Mutations in a nanobody directed at the Gallibacterium Pam3 gp18 domain protein

The nanobody covered a largely hydrophobic surface of β-strands, including the strand nearest the N-terminus, on the cyanophage baseplate Pam3 plug gp18 domain-containing protein from Gallibacterium. In the starting design, CDR2 lay across this surface, CDR3 ran alongside the N-terminal strand, and CDR1 added a hydrogen bond. All structures and binding effects described here were inferred by computation, not measured.

Target sequence, possibly one domain of the protein: MAIYSIPLKATPNQELIVNLGNQNIGITLITRNNNSLYISVTADSETIINNRICRANQPLIDAQYKPINGELMIVDKLGDADPVWQDLNSRYILYWIDKDEF

Starting nanobody: QVQLQESGGGLVQAGGSLRLSCTASGRSLSDYDVGWFRQAPGKDREFVAAIMVGGILTDNAGSVKGRFTISRDNAKNTVYLQMNSLKPEDTAVYYCAAGDVTDARSLSEYDYWGQGTQVTVSS

Residues are numbered sequentially along each chain, without an antibody scheme. Each round mutated the parent, meaning the best design so far, and was compared with it.

1. Met52Tyr/Val53Tyr/Leu57Met changed three CDR2 residues gathered around target Tyr95. On the target, Met52 also touched Ile3, Val53 touched Lys77, and Leu57 reached Ile3, Met73 and Ile97. The variant underperformed severely in silico and could not be placed reliably. Two added aromatic rings may have crowded the patch, but the mutations' effects were not separated.

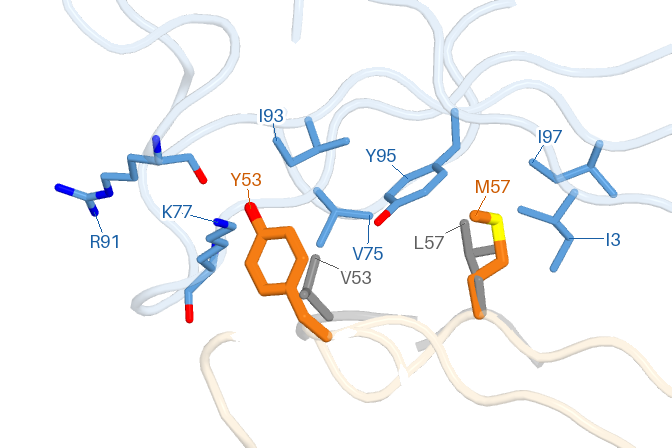
Leu57Met and Val53Tyr are laid onto the parent's pose near target Ile3, Lys77, Tyr95 and Ile97, with old side chains gray, new ones orange and target residues blue. In every panel, a dashed line is a polar contact in that particular model; a bond that most other predictions lack is treated as absent in the text.

2. Leu107Gln altered a CDR3 residue with no lasting contact with the target. The predicted effect was neutral, and the parent was kept. Glutamine found no partner either, suggesting that this position lay outside the interface.

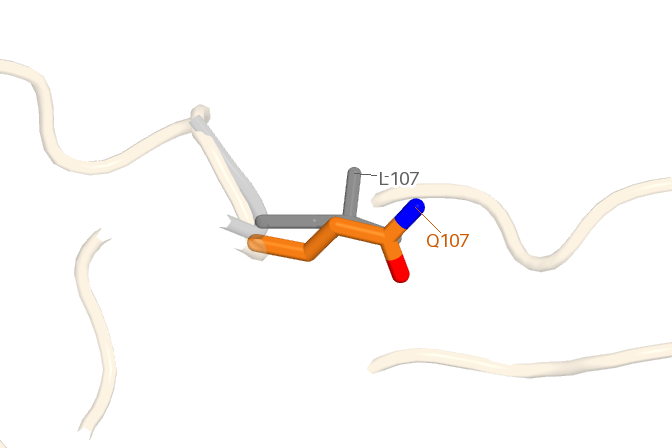
Leu107Gln is shown with no target residue near enough to draw.

3. Leu57Met, now alone, replaced the leucine resting against target Ile3, Met73, Tyr95 and Ile97. It was predicted to destabilize the complex greatly, and no dependable binding mode emerged. Methionine is also hydrophobic, so the site probably favored leucine's compact, branched shape over a longer, flexible chain. This mutation could have been enough to cause the loss in round 1.

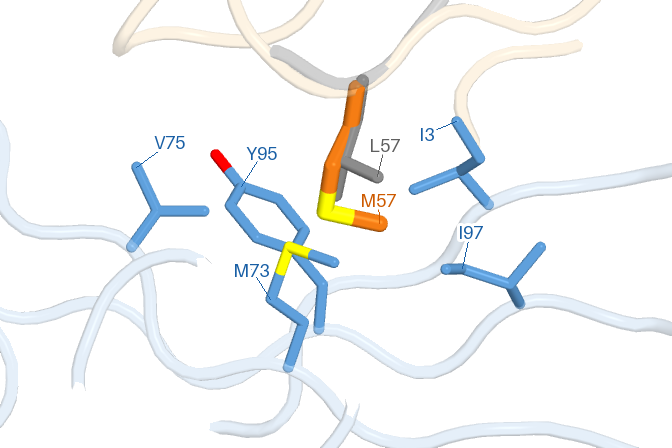
Leu57Met is shown among target Ile3, Met73, Val75, Tyr95 and Ile97.

4. In Ile56Leu/Asp59Phe/Asp100Val, the original Ile56 touched target Asn57, Asp59 touched target Ile3, and the binder's Asp100 had no regular partner. The modelled interface deteriorated sharply, leaving the nanobody's position uncertain. Exchanging two charged groups for hydrophobic ones may have been costly, although no single mutation could be blamed.

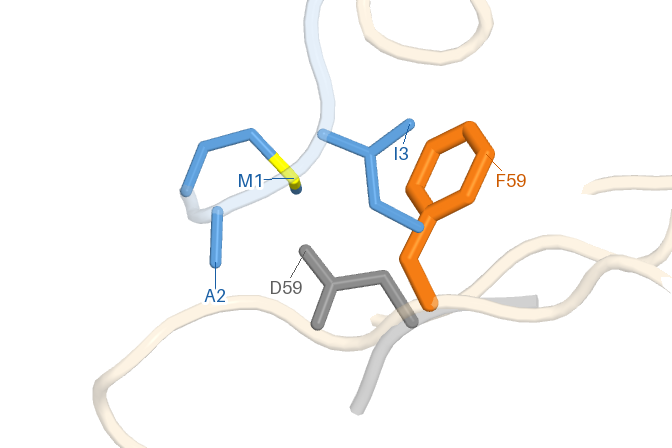
Asp59Phe is shown beside target Met1, Ala2 and Ile3.

5. Gly54Leu/Asp59Trp/Arg105Ser replaced a glycine that grazed target Val75, the aspartate against target Ile3, and an arginine that brushed target Met1 and Ala2. The predicted effect was negative. No trustworthy pose remained, so crowding by leucine or tryptophan was only a possible explanation.

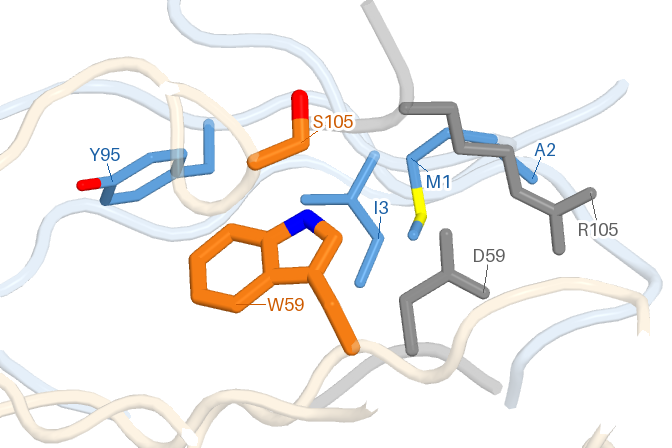
Asp59Trp and Arg105Ser are shown with target Met1, Ala2, Ile3 and Tyr95.

6. Arg105Ile changed only the CDR3 arginine in glancing contact with target Met1 and Ala2. This variant underperformed the parent in silico and had no well-defined placement. Such light contacts did not explain the loss. A hydrophobic, β-branched residue may have suited the loop or its solvent exposure less well.

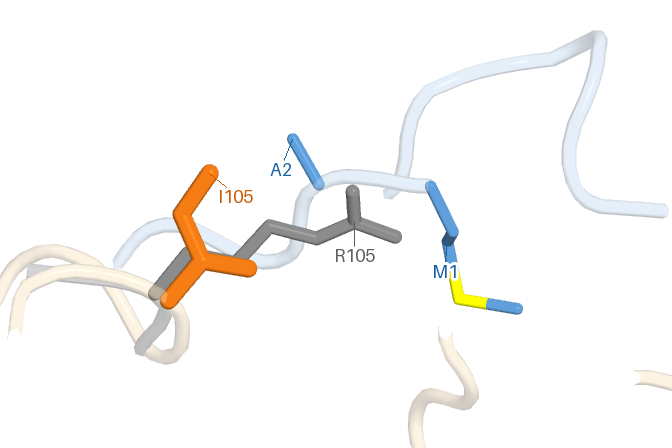
Arg105Ile is shown next to target Met1 and Ala2.

7. Ile56Phe/Thr58Tyr/Asp59His put three rings into CDR2, where Ile56 met target Asn57, Thr58 skimmed target Ile3, and Asp59 leaned on that same isoleucine. The set was predicted to destabilize the complex strongly, and its contacts could not be assigned. Every variant with a ring at position 59 had lost ground, hinting at limited room, but each carried other mutations too.

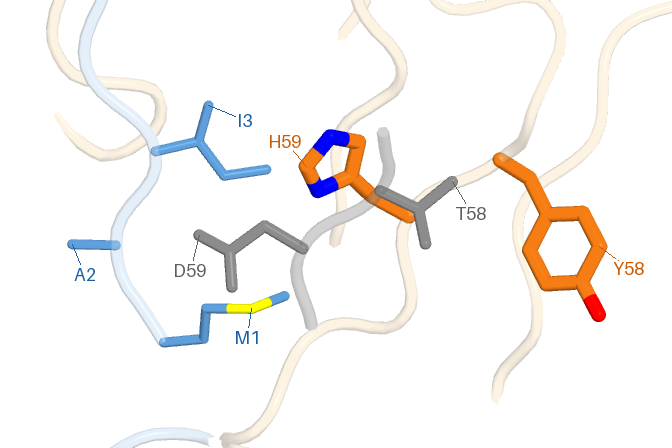
Asp59His and Thr58Tyr are laid onto the parent's pose beside target Met1, Ala2 and Ile3.

8. Val101Pro changed a CDR3 residue whose backbone hydrogen-bonded to target Ser5. The variant outperformed the parent in silico and took its place. Proline kept the bond, while target Ile3 gained a contact with binder Ala104 and lost one with Leu57. Because proline restricts backbone rotation, it may have held CDR3 in a shape suited to the target strand.

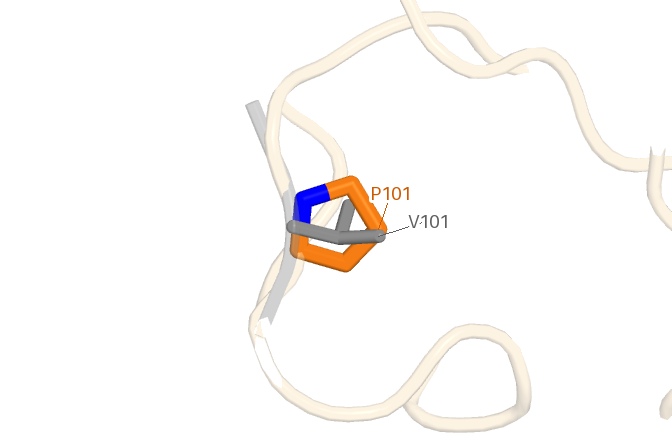
Val101Pro is shown with no target residue close enough to draw.

9. Asp103Gln lengthened and neutralized a side chain lying against target Tyr4. The variant performed about the same in silico and was not adopted. Glutamine stayed against the ring, although binder Ala104 lost its packing with target Ile3. The negative charge at position 103 appeared dispensable.

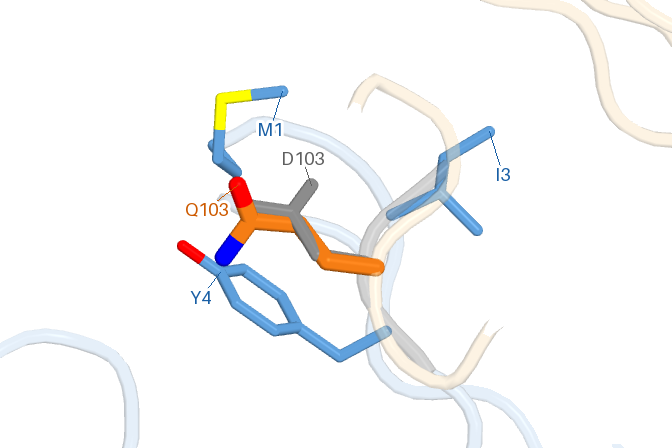
Asp103Gln is shown with target Met1, Ile3 and Tyr4.

10. Leu57Gln placed an amide where leucine contacted target Met73, Tyr95 and Ile97. The predicted effect was strongly negative, with no reliable pose. Burying a polar group here probably cost its hydration without supplying partners, and glutamine, like methionine, lacked leucine's shape.

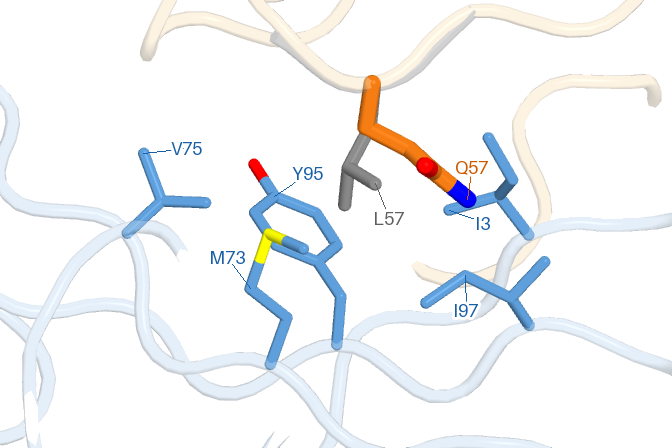
Leu57Gln is laid onto the parent's pose among target Ile3, Met73, Val75, Tyr95 and Ile97.

11. Thr102Asn altered a residue paired backbone to backbone with target Ser5. Predicted stability was essentially unchanged, so the parent stayed. Asparagine preserved the pairing, added another hydrogen bond to Ser5 and touched target Tyr4. These additions may only have offset the cost of stripping water from the amide.

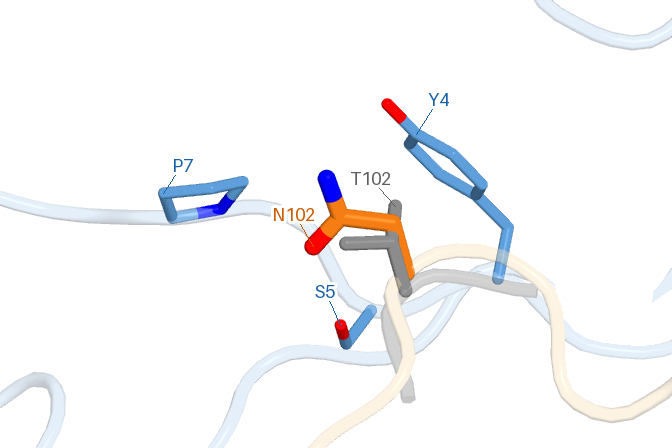
Thr102Asn is shown alongside target Tyr4, Ser5 and Pro7.

12. Thr102Ala trimmed the same threonine, whose main chain bonded to target Ser5, to a methyl side chain. The modelled interface improved, and Ala102 joined Pro101 in the parent. The backbone bond persisted, and binder Val53 gained a contact with target Ile93. The nanobody may have settled slightly differently, but the local contacts did not explain why alanine helped when asparagine had not.

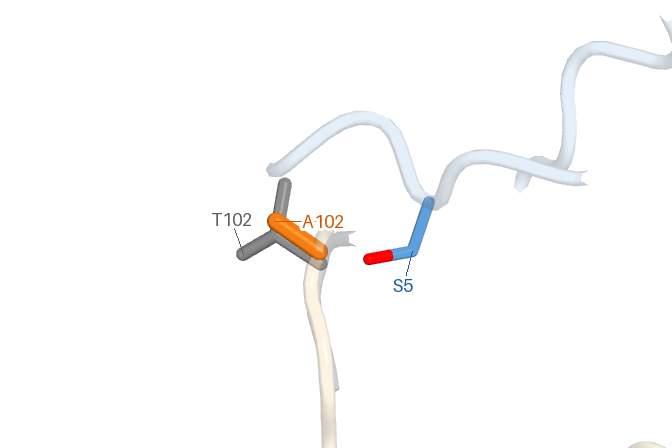
Thr102Ala is shown beside target Ser5.

13. Ala104Tyr enlarged a residue that sat against target Ile3 and shared a backbone hydrogen bond with it. The variant underperformed by a wide margin in silico. Tyrosine still touched Ile3 and bonded to the backbone of target Met1 and Ile3, but the main-chain pairing disappeared. So did the bonds from Pro101 and Ala102 to target Ser5 and the contact of Asp59 with target Ile3. The ring probably pried CDR3 away from the strand.

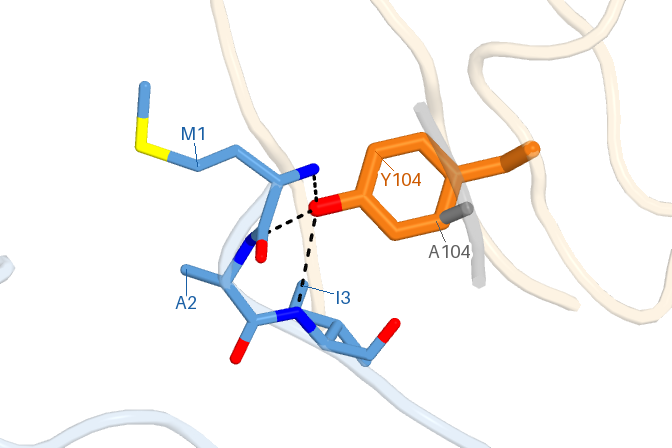
Ala104Tyr is shown with target Met1, Ala2 and Ile3.

14. Gly54Asn added a side chain where CDR2 only just reached target Val75 and Asp76. It was predicted to destabilize the complex severely. Asparagine hydrogen-bonded to target Asn57 and rested on Val75, and binder Asp100 formed a salt bridge with target Lys77. However, Val53 left target Ile93 and Tyr95, and Pro101 lost its bond to target Ser5. The new polar contacts apparently could not repay the loss of the close fit that glycine allowed.

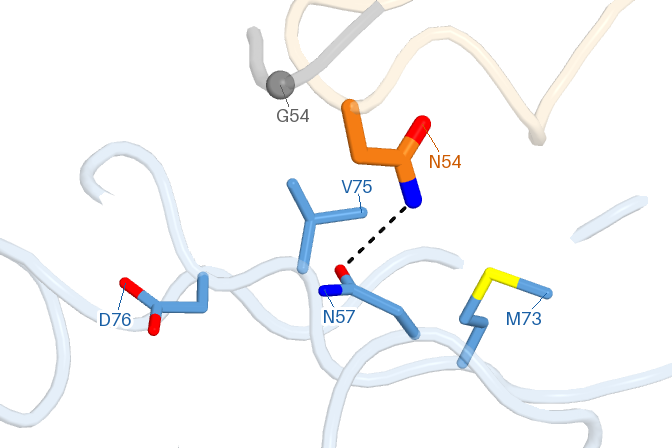
Gly54Asn is shown near target Asn57, Met73, Val75 and Asp76.

15. Ala104Ser added a hydroxyl to the alanine that touched target Ile3 and paired with its backbone. The predicted effect was negligible, and the parent was retained. Serine kept both interactions and added a bond to the Ile3 backbone, while Arg105 settled against target Ala2. Unlike tyrosine, it seemed small enough to preserve the strand pairing.

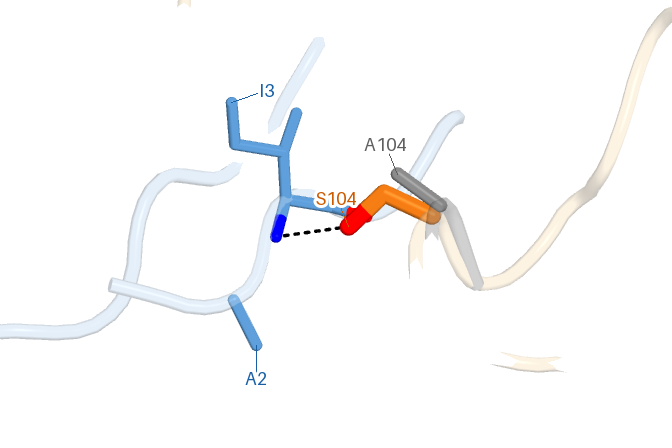
Ala104Ser is shown beside target Ala2 and Ile3.

16. Leu57Tyr introduced an aromatic ring where leucine met target Met73, Tyr95 and Ile97. The modelled interface deteriorated greatly. The nanobody adopted a different pose, with tyrosine against target Arg52, Leu60 and Asp62 and hydrogen-bonded to target Ile53 and Asp62. The original site probably could not accommodate the ring, again pointing to a preference for leucine's shape.

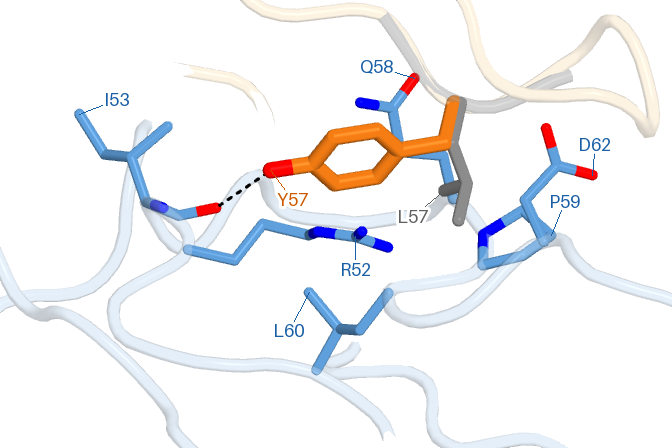
Leu57Tyr is shown near target Arg52, Ile53, Leu60 and Asp62, with the parent laid onto the variant's pose.

17. Val53Thr exchanged a methyl for a hydroxyl in a side chain touching target Val75, Lys77, Ile93 and Tyr95. Its predicted effect was negative. Threonine kept only the Lys77 contact. Since the two residues are nearly alike in shape, the loss likely reflected a need for nonpolar surface here.

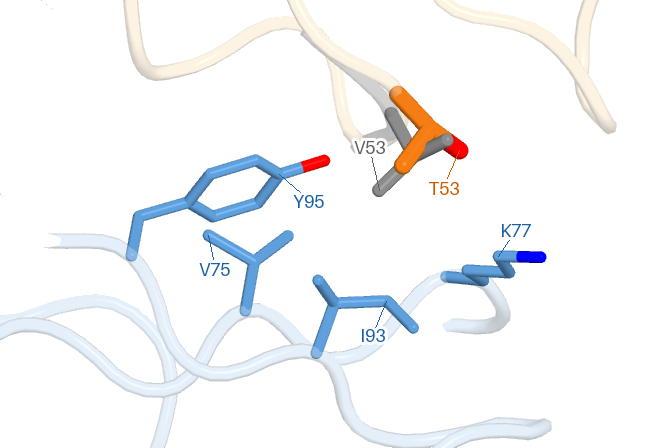
Val53Thr is shown among target Val75, Lys77, Ile93 and Tyr95.

18. Ala102Tyr/Asp103Gln/Ala104Ser changed consecutive CDR3 residues that contacted target Ser5, Tyr4 and Ile3, respectively. The combination was predicted to stabilize the complex and became the parent. With the backbone pairing intact, Tyr102 lay against target Tyr4 and Ser5, Gln103 hydrogen-bonded to Tyr4, and Ser104 added a bond to the Ile3 backbone. Elsewhere, Asp59 bonded to the backbone of target Met1, Arg105 met target Ala2, and Val53 lost target Ile93. Fuller coverage of the strand was a plausible reason for the gain. Gln103 and Ser104 had each been neutral alone, but Tyr102 was not tested separately, so the credit belonged to the set.

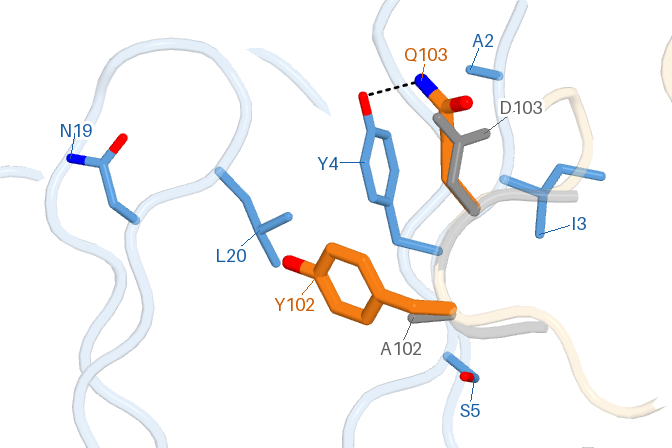
Ala102Tyr and Asp103Gln are shown with target Ala2, Ile3, Tyr4, Ser5, Asn19 and Leu20.

19. Ser30Gly removed a CDR1 side chain that had no persistent contact with the target. The variant roughly matched the parent in silico and was not carried forward. Glycine made no lasting contact either, and although Val53 regained target Ile93, that contact appeared to matter little by itself.

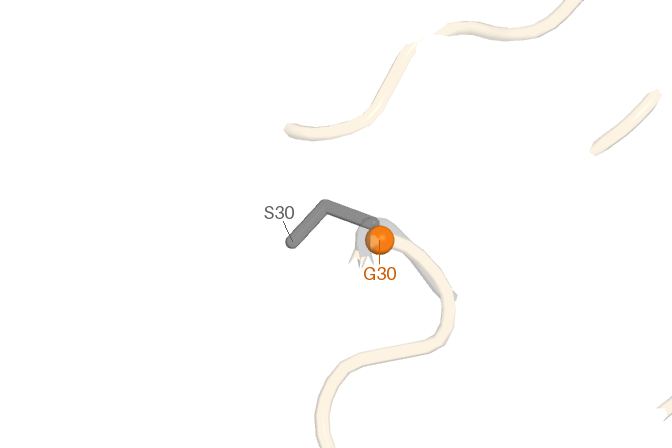
Ser30Gly is shown with no target residue within drawing range.

The best design came from round 18. It carried Val101Pro/Thr102Tyr/Asp103Gln/Ala104Ser and far outperformed the starting nanobody in silico. Its interface was confidently modelled and included a salt bridge from framework Lys65 to target Asp100.

Best design: QVQLQESGGGLVQAGGSLRLSCTASGRSLSDYDVGWFRQAPGKDREFVAAIMVGGILTDNAGSVKGRFTISRDNAKNTVYLQMNSLKPEDTAVYYCAAGDPYQSRSLSEYDYWGQGTQVTVSS

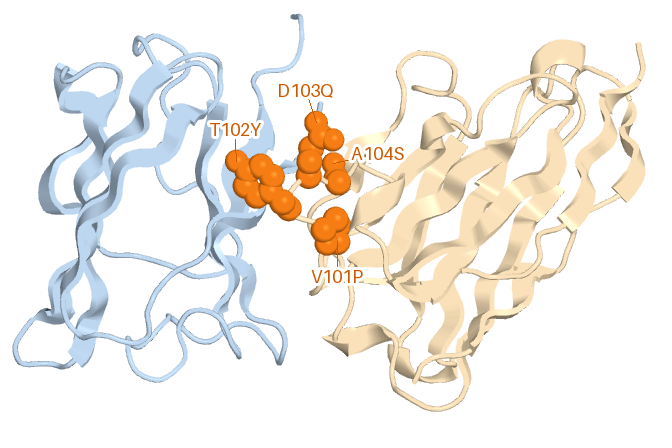
The whole final complex is shown with the target pale blue, the binder pale orange and the side chains that differ from the start as orange spheres.

Overall, the predictions favored closely fitted nonpolar side chains around target Tyr95, supplied by binder Met52, Val53 and Leu57, with Asp33 hydrogen-bonding to that tyrosine. Leucine at 57 was strongly preferred over flexible, polar and aromatic replacements. Valine was favored over threonine at 53, glycine over asparagine at 54, and, at the rim, arginine over isoleucine at 105.

Along target Ile3 to Ser5, the predictions favored a CDR3 that kept its backbone hydrogen bonds, with proline at 101 and a small residue at 104. Positions 102 and 103 were more tolerant, and did best as tyrosine and glutamine together with Ser104. The models argued against bulk at 104, polar groups on the hydrophobic patch and, less certainly, rings at 59. Extra hydrogen bonds brought no predicted benefit when they came at the expense of the strand pairing or the packing on target Tyr95.